# Designing an antibody Fv against a putative acyl carrier protein from Clostridium perfringens

Target (residues unprefixed): MNSDIMKRVINILSNNERFKSSEVNYDLNLIKDLGFDSLDIMKFIVELEDEFNIMFEPEELEYENIINIKNLCDLINSKII

Starting Fv (heavy chain H:, light chain L:, each numbered sequentially): VH: QVQLVQSGAEVKKPGSSVKVSCKASGGKYALLAVSWVRQAPGQGLEWMGWILRIFGVINYAQKFQGRVIITADESSNTAYMELNSLKSEDTAVYYCAKPLLTGEMRLRDILLSGMEIWGQGTMVTVSS VL: DIVLTQTPLSLPVSLGDQASISCRSSQSLLDSNGITSLHWYLQKPGQSPKLLIYKVSNRASGVPDRFSGSGSGTDFTLKISRVEAEDLGVYFCSQTGIDPPGTFGAGTKLELK

Backbone model:
Amino acid sequence: MNSDIMKRVINILSNNERFKSSEVNYDLNLIKDLGFDSLDIMKFIVELEDEFNIMFEPEELEYENIINIKNLCDLINSKII
Amino acid sequence: QVQLVQSGAEVKKPGSSVKVSCKASGGKYALLAVSWVRQAPGQGLEWMGWILRIFGVINYAQKFQGRVIITADESSNTAYMELNSLKSEDTAVYYCAKPLLTGEMRLRDILLSGMEIWGQGTMVTVSS
Amino acid sequence: DIVLTQTPLSLPVSLGDQASISCRSSQSLLDSNGITSLHWYLQKPGQSPKLLIYKVSNRASGVPDRFSGSGSGTDFTLKISRVEAEDLGVYFCSQTGIDPPGTFGAGTKLELK
């Protein structure tokens, strides 16, 4: 399950022009590694809601939950199950 | 039952700035998403930008990029729009507006909703 | 920016007439989820705009059923089956987007002949 979630998240990222062929791992940081601003992050979160058919609560959308790919995948996993 | 109450009319000289406030009544998320729209006398409506309090996400219409600053103050439940370097063409009624939020809205639905709740408008007149 | 072109700009009517207002978008408003965020507002003199129709065809709360919206892709229509005096004013179509922000049509003034 976690590997499927990670694969789907990475697939969405791979369509982003800032995502280049680089090693992707659980420590990937959207701001530090990909240079996302807050609007980029918001658009990405919208795509994740669509992909996984989930609804994030505002309280769940805190920086520490979403800028690190591992934390984001864990959050998504908690919404599916 | 959310209401948006805006600050009063202002008369400004060219080159100055104006800051319009928009105070929300209602609960914790009353200002989660706020848009600013203006209307020059006898003219149509014009989007200026919006703010989403999640991460302070702000998006400005191209025409106003660099002159407009949209902010929100959580403690006072008030949103602000500041327009700098005023010109006579900036004479308009300025509105804040927001969607009607329900507990079953995805973020996409919040961002793409029609504006159901509008402030009363703030007339800003720019004259020498 | 997405341009919304409204026709006509002025629509003279008699009370009881049917009225039809067109909004054409410079590009398709159908998003990847099959949703179209095209809305209609009425602004009466001296008042703030009031939402009538959201997402093409959904009436906002308190809006009479004589108002209906339709369309898809780039072509949208607002219809009023029987115009009443309270319906007079300027009608705006609007589209909302995440990036860039939304836009408005230029407006259609519904007025008595």
């Amino acid at each position: 399950m976690n590997s499927d979630i990670m694969k789907r998240v990475i697939n969405i990222l791979s369509n982003n022009e800032r995502f280049k062929s680089s090693e992707v791992n659980y420590d990937l940081n959207l701001i530090k590694d990909l240079g996302f601003d807050s609007l980029d992050i918001m658009k990405f979160i919208v795509e994740l809601e669509d992909e996984f058919n989930i609804m994030f609560e505002p309280e769940e959308l805190e920086y520490e939950n979403i800028i690190n790919i591992k934390n984001l995948c864990d959050l998504i996993n908690s919404k599916i199950i | 039952q959310v209401q948006l109450v805006q600050s009063g009319a202002e008369v400004k000289k060219p080159g100055s700035s104006v800051k319009v406030s928009c105070k929300a009544s209602g609960g914790k998320y009353a200002l989660l998403a706020v848009s600013w729209v203006r209307q020059a006398p006898g003219q149509g409506l014009e989007w200026m930008g919006w703010i989403l309090r999640i991460f302070g996400v702000i998006n400005y219409a191209q025409k106003f990029q660099g002159r407009v600053i949209i902010t929100a103050d959580e403690s006072s439940n008030t949103a602000y729009m500041e327009l700098n370097s005023l010109k006579s063409e900036d004479t308009a009624v300025y509105y804040c507006a927001k969607p009607l939020l329900t507990g079953e809205m995805r973020l996409r639905d919040i961002l793409l909703s029609g504006m159901e709740i509008w402030g009363q408008g703030t007339m800003v007149t720019v004259s020498s | 920016d997405i341009v919304l072109t409204q026709t006509p700009l002025s629509l003279p009517v008699s009370l009881g007439d049917q009225a039809s207002i067109s909004c054409r978008s410079s590009q398709s408003l159908l998003d990847s989820n099959g949703i179209t965020s095209l809305h209609w507002y009425l602004q009466k003199p001296g008042q703030s705009p009031k939402l009538l129709i959201y997402k093409v065809s959904n009436r906002a709360s308190g809006v009479p059923d004589r108002f209906s919206g339709s369309g898809s892709g780039t072509d949208f229509t607002l219809k009023i089956s029987r115009v009443e005096a309270e319906d007079l004013g300027v009608y705006f179509c609007s589209q909302t987007g995440i990036d860039p922000p939304g836009t408005f049509g230029a407006g259609t003034k519904l007025e008595l002949k």

All structures and binding outcomes here are computed, not measured.

## CDR-H2 and the nonpolar patch

Q: H:I54 rests on target P58 and L61. Is the H:I54V candidate predicted to bind worse than the starting design?

A: No, they are comparable, so the start remains the incumbent, the best design so far. The shorter valine keeps L61 but loses P58, while H:N59 reaches L39.

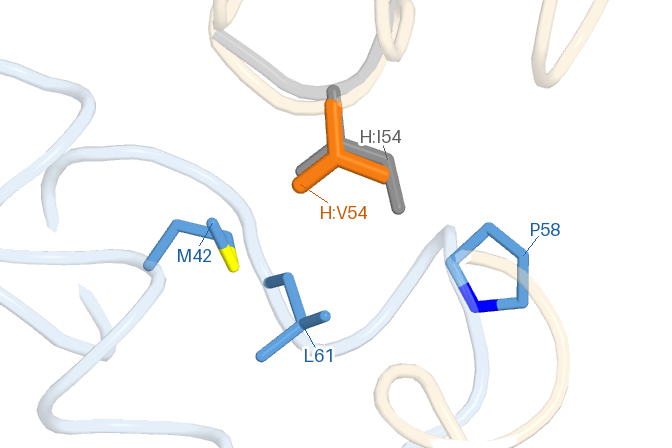
H:I54V near M42, P58 and L61, with the old side chain gray, the new one orange and target residues blue. Dashes in these pictures mark polar contacts in a single prediction; only those that persist from model to model count as bonds in the text.

Q: H:V57 lies against S38, L39 and M42, while L:D99 touches L39 and forms a salt bridge with K43. Is the interaction likely to be reinforced by H:V57I/L:D99N?

A: No, it is likely undermined. No reliable pose emerges. Crowding by isoleucine or loss of the aspartate's charge could be responsible.

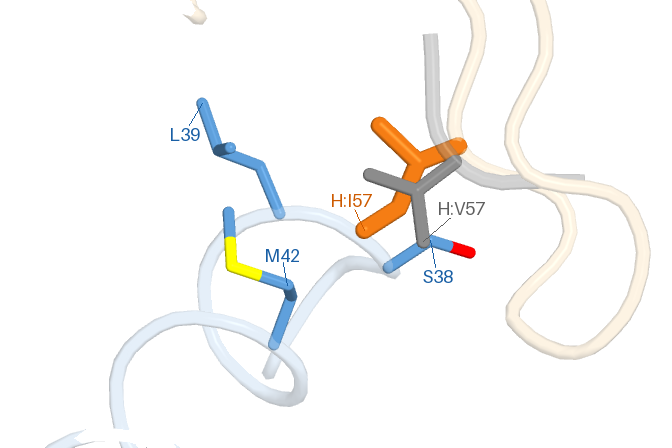
H:V57I beside S38, L39 and M42.

## CDR-H3 and its surroundings

Q: H:L101 has no steady target contact, while H:R106 touches M55 and hydrogen-bonds to N53. H:L101Y/H:R106K would impair predicted recognition. True?

A: Not true; modelled recognition improves, making this the incumbent. Lysine keeps both partners, meets E49 and forms a salt bridge with D50. Tyrosine grazes E57 and P58. Elsewhere, H:K28 pairs with E59 and H:L32 reaches P58. Better charge pairing may help, but neither replacement is tested alone.

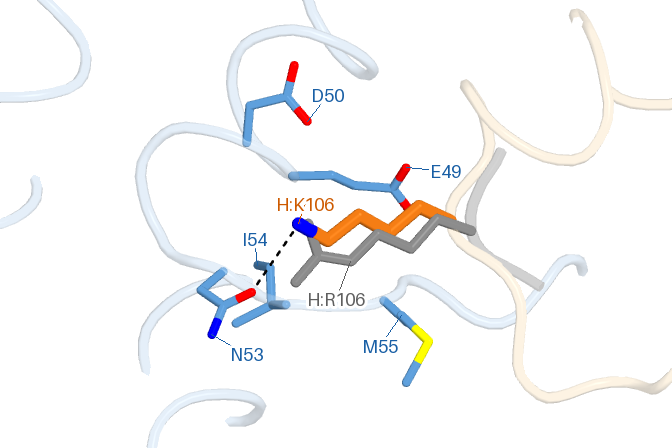
H:R106K among E49, D50, N53, I54 and M55.

Q: H:K106 engages E49, D50, N53 and M55, H:L111 touches M42, and L:D99 contacts L39 and K43. Is H:K106M/H:L111V/L:D99V predicted to harm or help the complex?

A: It is very harmful in the model, leaving no dependable pose. Removing two salt bridges while shortening a nonpolar contact plausibly costs too much.

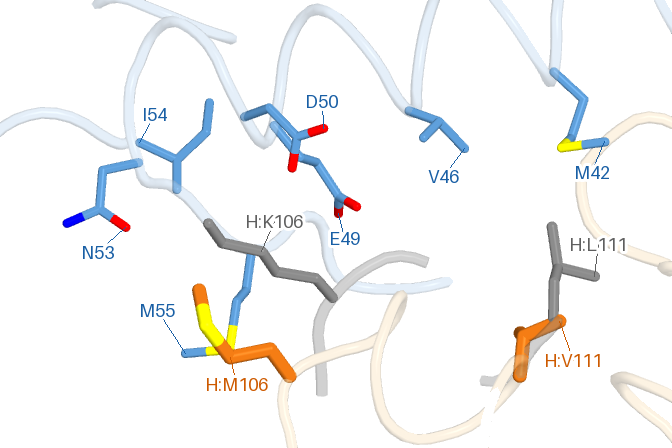
H:K106M/H:L111V laid onto the earlier pose, near M42, V46, E49, D50, N53 and M55.

Q: H:I54 touches L61, and L:I98 touches M42 and K43. H:L107 sits on M42, I45 and V46, its backbone hydrogen-bonded to E49. Were the binder to carry H:I54E/H:L107F/L:I98G, how would it likely fare?

A: Likely far worse than the incumbent, and its placement is uncertain. A charge beside L61, a bulky ring against the helix and a deleted side chain could each disrupt nonpolar packing.

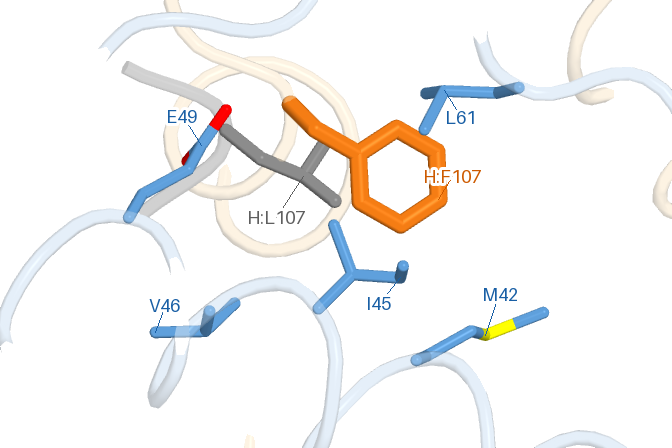
H:L107F by M42, I45, V46, E49 and L61.

Q: H:M105 only brushes M55. Is the H:M105F candidate predicted to bind worse than the incumbent?

A: Yes, far worse. Phenylalanine brushes M55 just as lightly, so the contacts do not explain the drop.

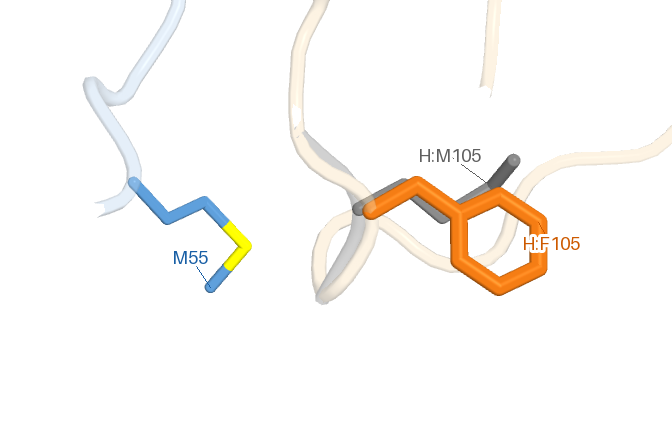
H:M105F next to M55.

## Around P58 and Y63

Q: H:F55 lies against E62, Y63 and I66. Is the interaction likely to be reinforced by H:F55L?

A: Yes, likely reinforced, and this candidate becomes the incumbent. Leucine keeps those partners and adds a backbone hydrogen bond to Y63, while H:Y101 settles onto P58. A smaller side chain that is still nonpolar may let the loop sit closer.

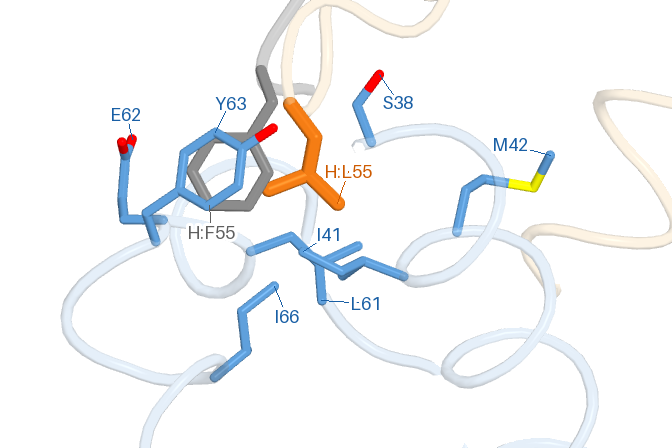
H:F55L among S38, I41, M42, L61, E62, Y63 and I66.

Q: H:I54 contacts P58 and L61, and H:E104 skims M55. H:I54V/H:E104G would impair predicted recognition. True?

A: Not true; modelled recognition holds steady and the incumbent stays. Both positions keep their contacts, suggesting the trimmed atoms contribute little.

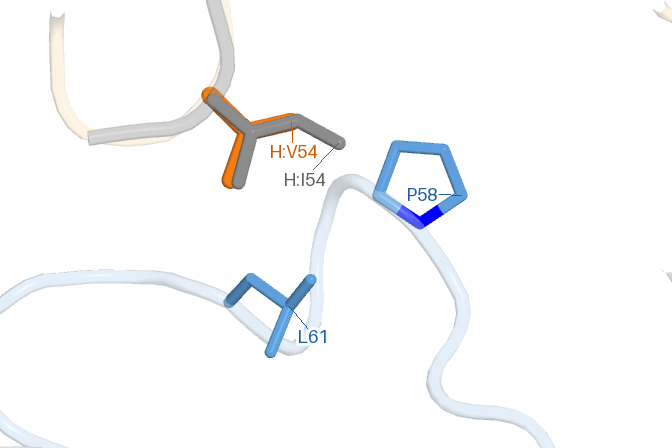
H:I54V facing P58 and L61.

Q: H:L32 touches P58, H:A33 has no steady target contact, and H:E104 skims M55. Is H:L32Y/H:A33L/H:E104G predicted to harm or help the complex?

A: It is predicted to help, and all three replacements enter the incumbent. Tyrosine rests on P58, H:L33 stays off the target and glycine still skims M55. H:N59 gains L39, while H:K106 loses its D50 salt bridge. Aromatic rings often pack well on proline, which may matter here, though H:L32Y is not isolated.

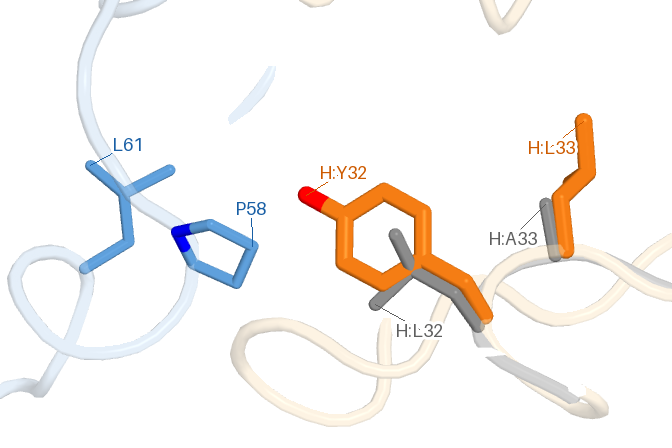
H:L32Y/H:A33L near P58 and L61.

## The light chain and the interface margins

Q: L:D99 touches K43 and forms a salt bridge with it. Were the binder to carry L:D99E, how would it likely fare?

A: Likely on par with the incumbent, which stays. Glutamate preserves the bridge, though H:N59 leaves L39 and H:K106 leaves M55. Charge seems to matter more here than length.

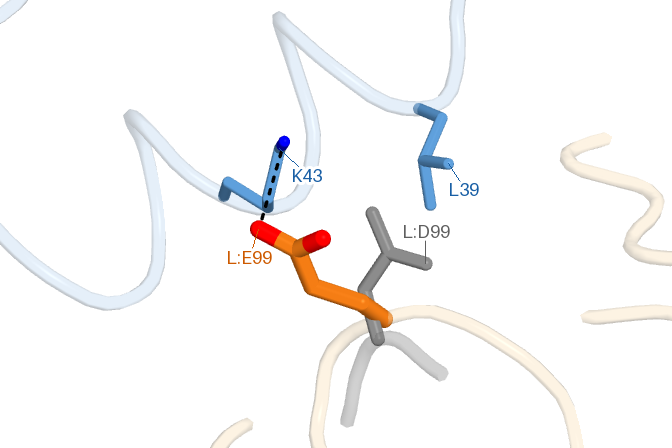
L:D99E beside L39 and K43.

Q: H:I54 contacts P58 and L61, while H:I110 and L:P101 have no steady target partners. Is the H:I54V/H:I110L/L:P101V candidate predicted to bind worse than the incumbent?

A: No, they are comparable, and nothing carries forward. Of the new residues, only H:V54 touches the target, at L61. H:N59 loses L39, H:K106 loses M55 and L:N33 loses its hydrogen bond to D50, apparently at little cost.

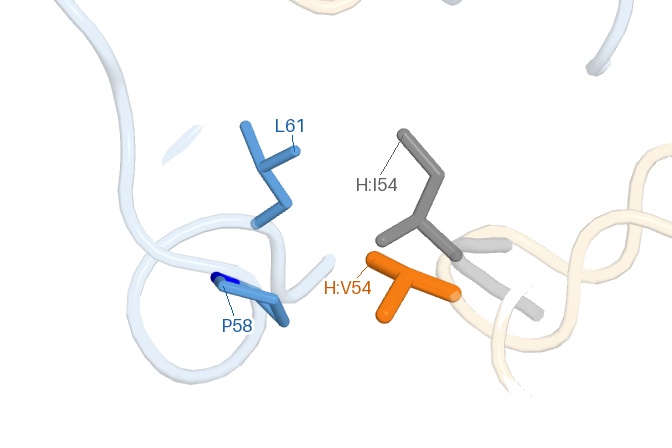
H:I54V alongside P58 and L61.

Q: H:R53 makes no steady target contact, and its neighbour H:I54 meets P58 and L61. Is the interaction likely to be reinforced by H:R53H/H:I54V?

A: No, it is likely left as is, and the incumbent stands. Histidine stays off the target and valine keeps both partners. H:L55 gains M42 and L61, and the H:G56 backbone bonds to S38, perhaps offsetting contacts lost from H:N59 to L39 and H:K106 to M55.

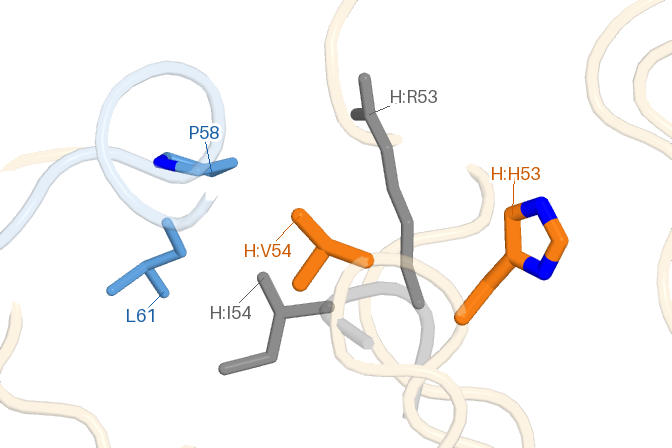
H:R53H/H:I54V near P58 and L61.

## The M42–V46 helix face and the P58 patch

Q: H:Y32 rests on P58, while H:L107 covers M42, I45 and V46 and bonds to E49 through its backbone. H:Y32D/H:L107A would impair predicted recognition. True?

A: True; modelled recognition is greatly impaired. Aspartate leaves P58 and alanine keeps only the backbone bond, although H:W50 gains L39. Stripping packing from two sites probably explains the loss.

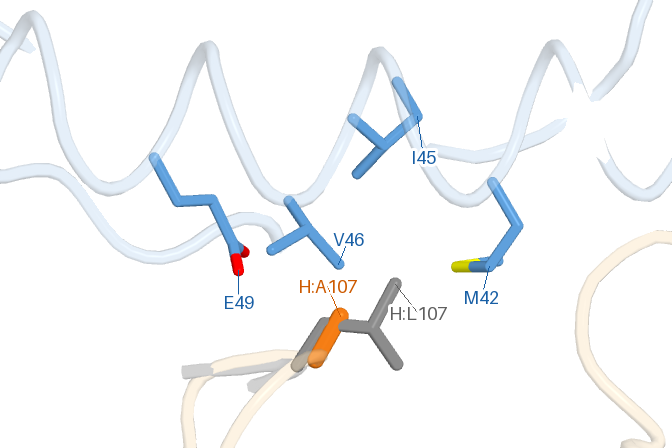
H:L107A opposite M42, I45, V46 and E49.

Q: H:Y29 touches P58, H:L55 meets E62 and bonds to Y63, and H:L107 covers M42, I45 and V46. Is H:Y29F/H:L55Q/H:L107V predicted to harm or help the complex?

A: The prediction is harm. Phenylalanine contacts P58 and E59, but glutamine merely grazes L61 and Y63, without the backbone bond. Valine retains V46 and E49 but loses M42 and I45. H:K106 regains D50 and loses M55, H:K28 loses E59, and H:V57 loses L39. Thinner nonpolar packing is a plausible cause.

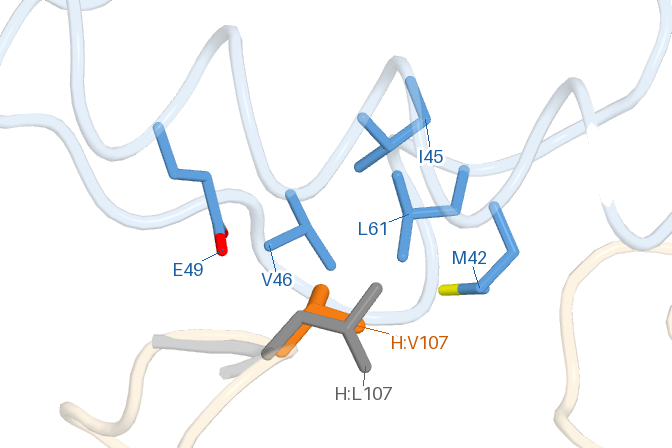
H:L107V near M42, I45, V46, E49 and L61.

Q: H:I54 lies on P58 and L61, while H:G103 has no steady target contact. Were the binder to carry H:I54V/H:G103P, how would it likely fare?

A: Likely on par with the incumbent, which is retained. Valine keeps both contacts and proline makes no steady ones, so the loop seems to tolerate stiffening here.

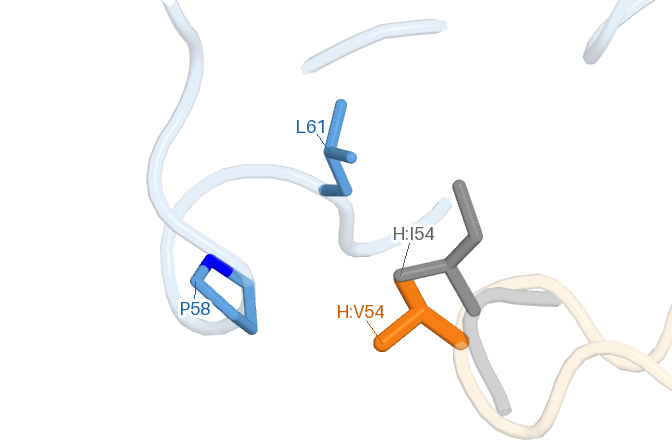
H:I54V against P58 and L61.

## What this target wants

The best design carries H:L32Y/H:A33L/H:F55L/H:L101Y/H:E104G/H:R106K. It is predicted to bind far better than the start, with a confidently modelled interface.

Final sequences: VH: QVQLVQSGAEVKKPGSSVKVSCKASGGKYALYLVSWVRQAPGQGLEWMGWILRILGVINYAQKFQGRVIITADESSNTAYMELNSLKSEDTAVYYCAKPLYTGGMKLRDILLSGMEIWGQGTMVTVSS VL: DIVLTQTPLSLPVSLGDQASISCRSSQSLLDSNGITSLHWYLQKPGQSPKLLIYKVSNRASGVPDRFSGSGSGTDFTLKISRVEAEDLGVYFCSQTGIDPPGTFGAGTKLELK

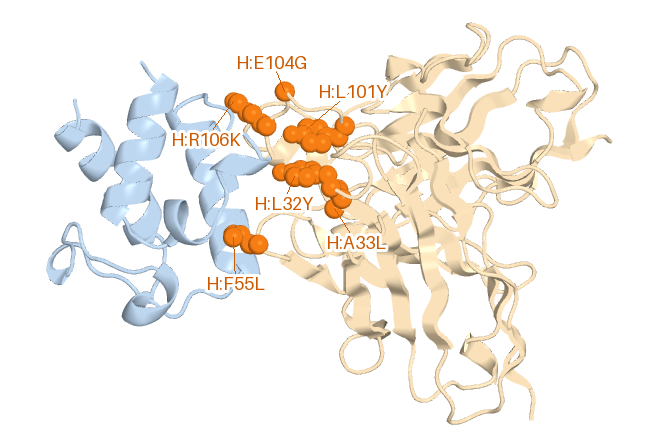
The final complex, with the target pale blue, the binder pale orange and side chains differing from the start as orange spheres.

The predictions favor a nonpolar centre. H:L107 covers M42, I45 and V46, supported by H:W50, H:V57, H:L111 and L:I98 around M42. Tyrosines at H:29, H:32 and H:101 surround P58. Leucine is preferred to phenylalanine at H:55, beside Y63, while H:54 accepts isoleucine or valine.

Around that centre, they favor complementary polar groups: H:K28 for E59, H:R108 for D50, H:K106 near E49 and N53, and either acidic residue at L:99 for K43.

They argue against phenylalanine at H:105. More tentatively, since these replacements only appear in combinations, they argue against resizing H:L107, neutralizing L:D99 or H:K106, and placing acidic or polar side chains at H:32, H:54 or H:55.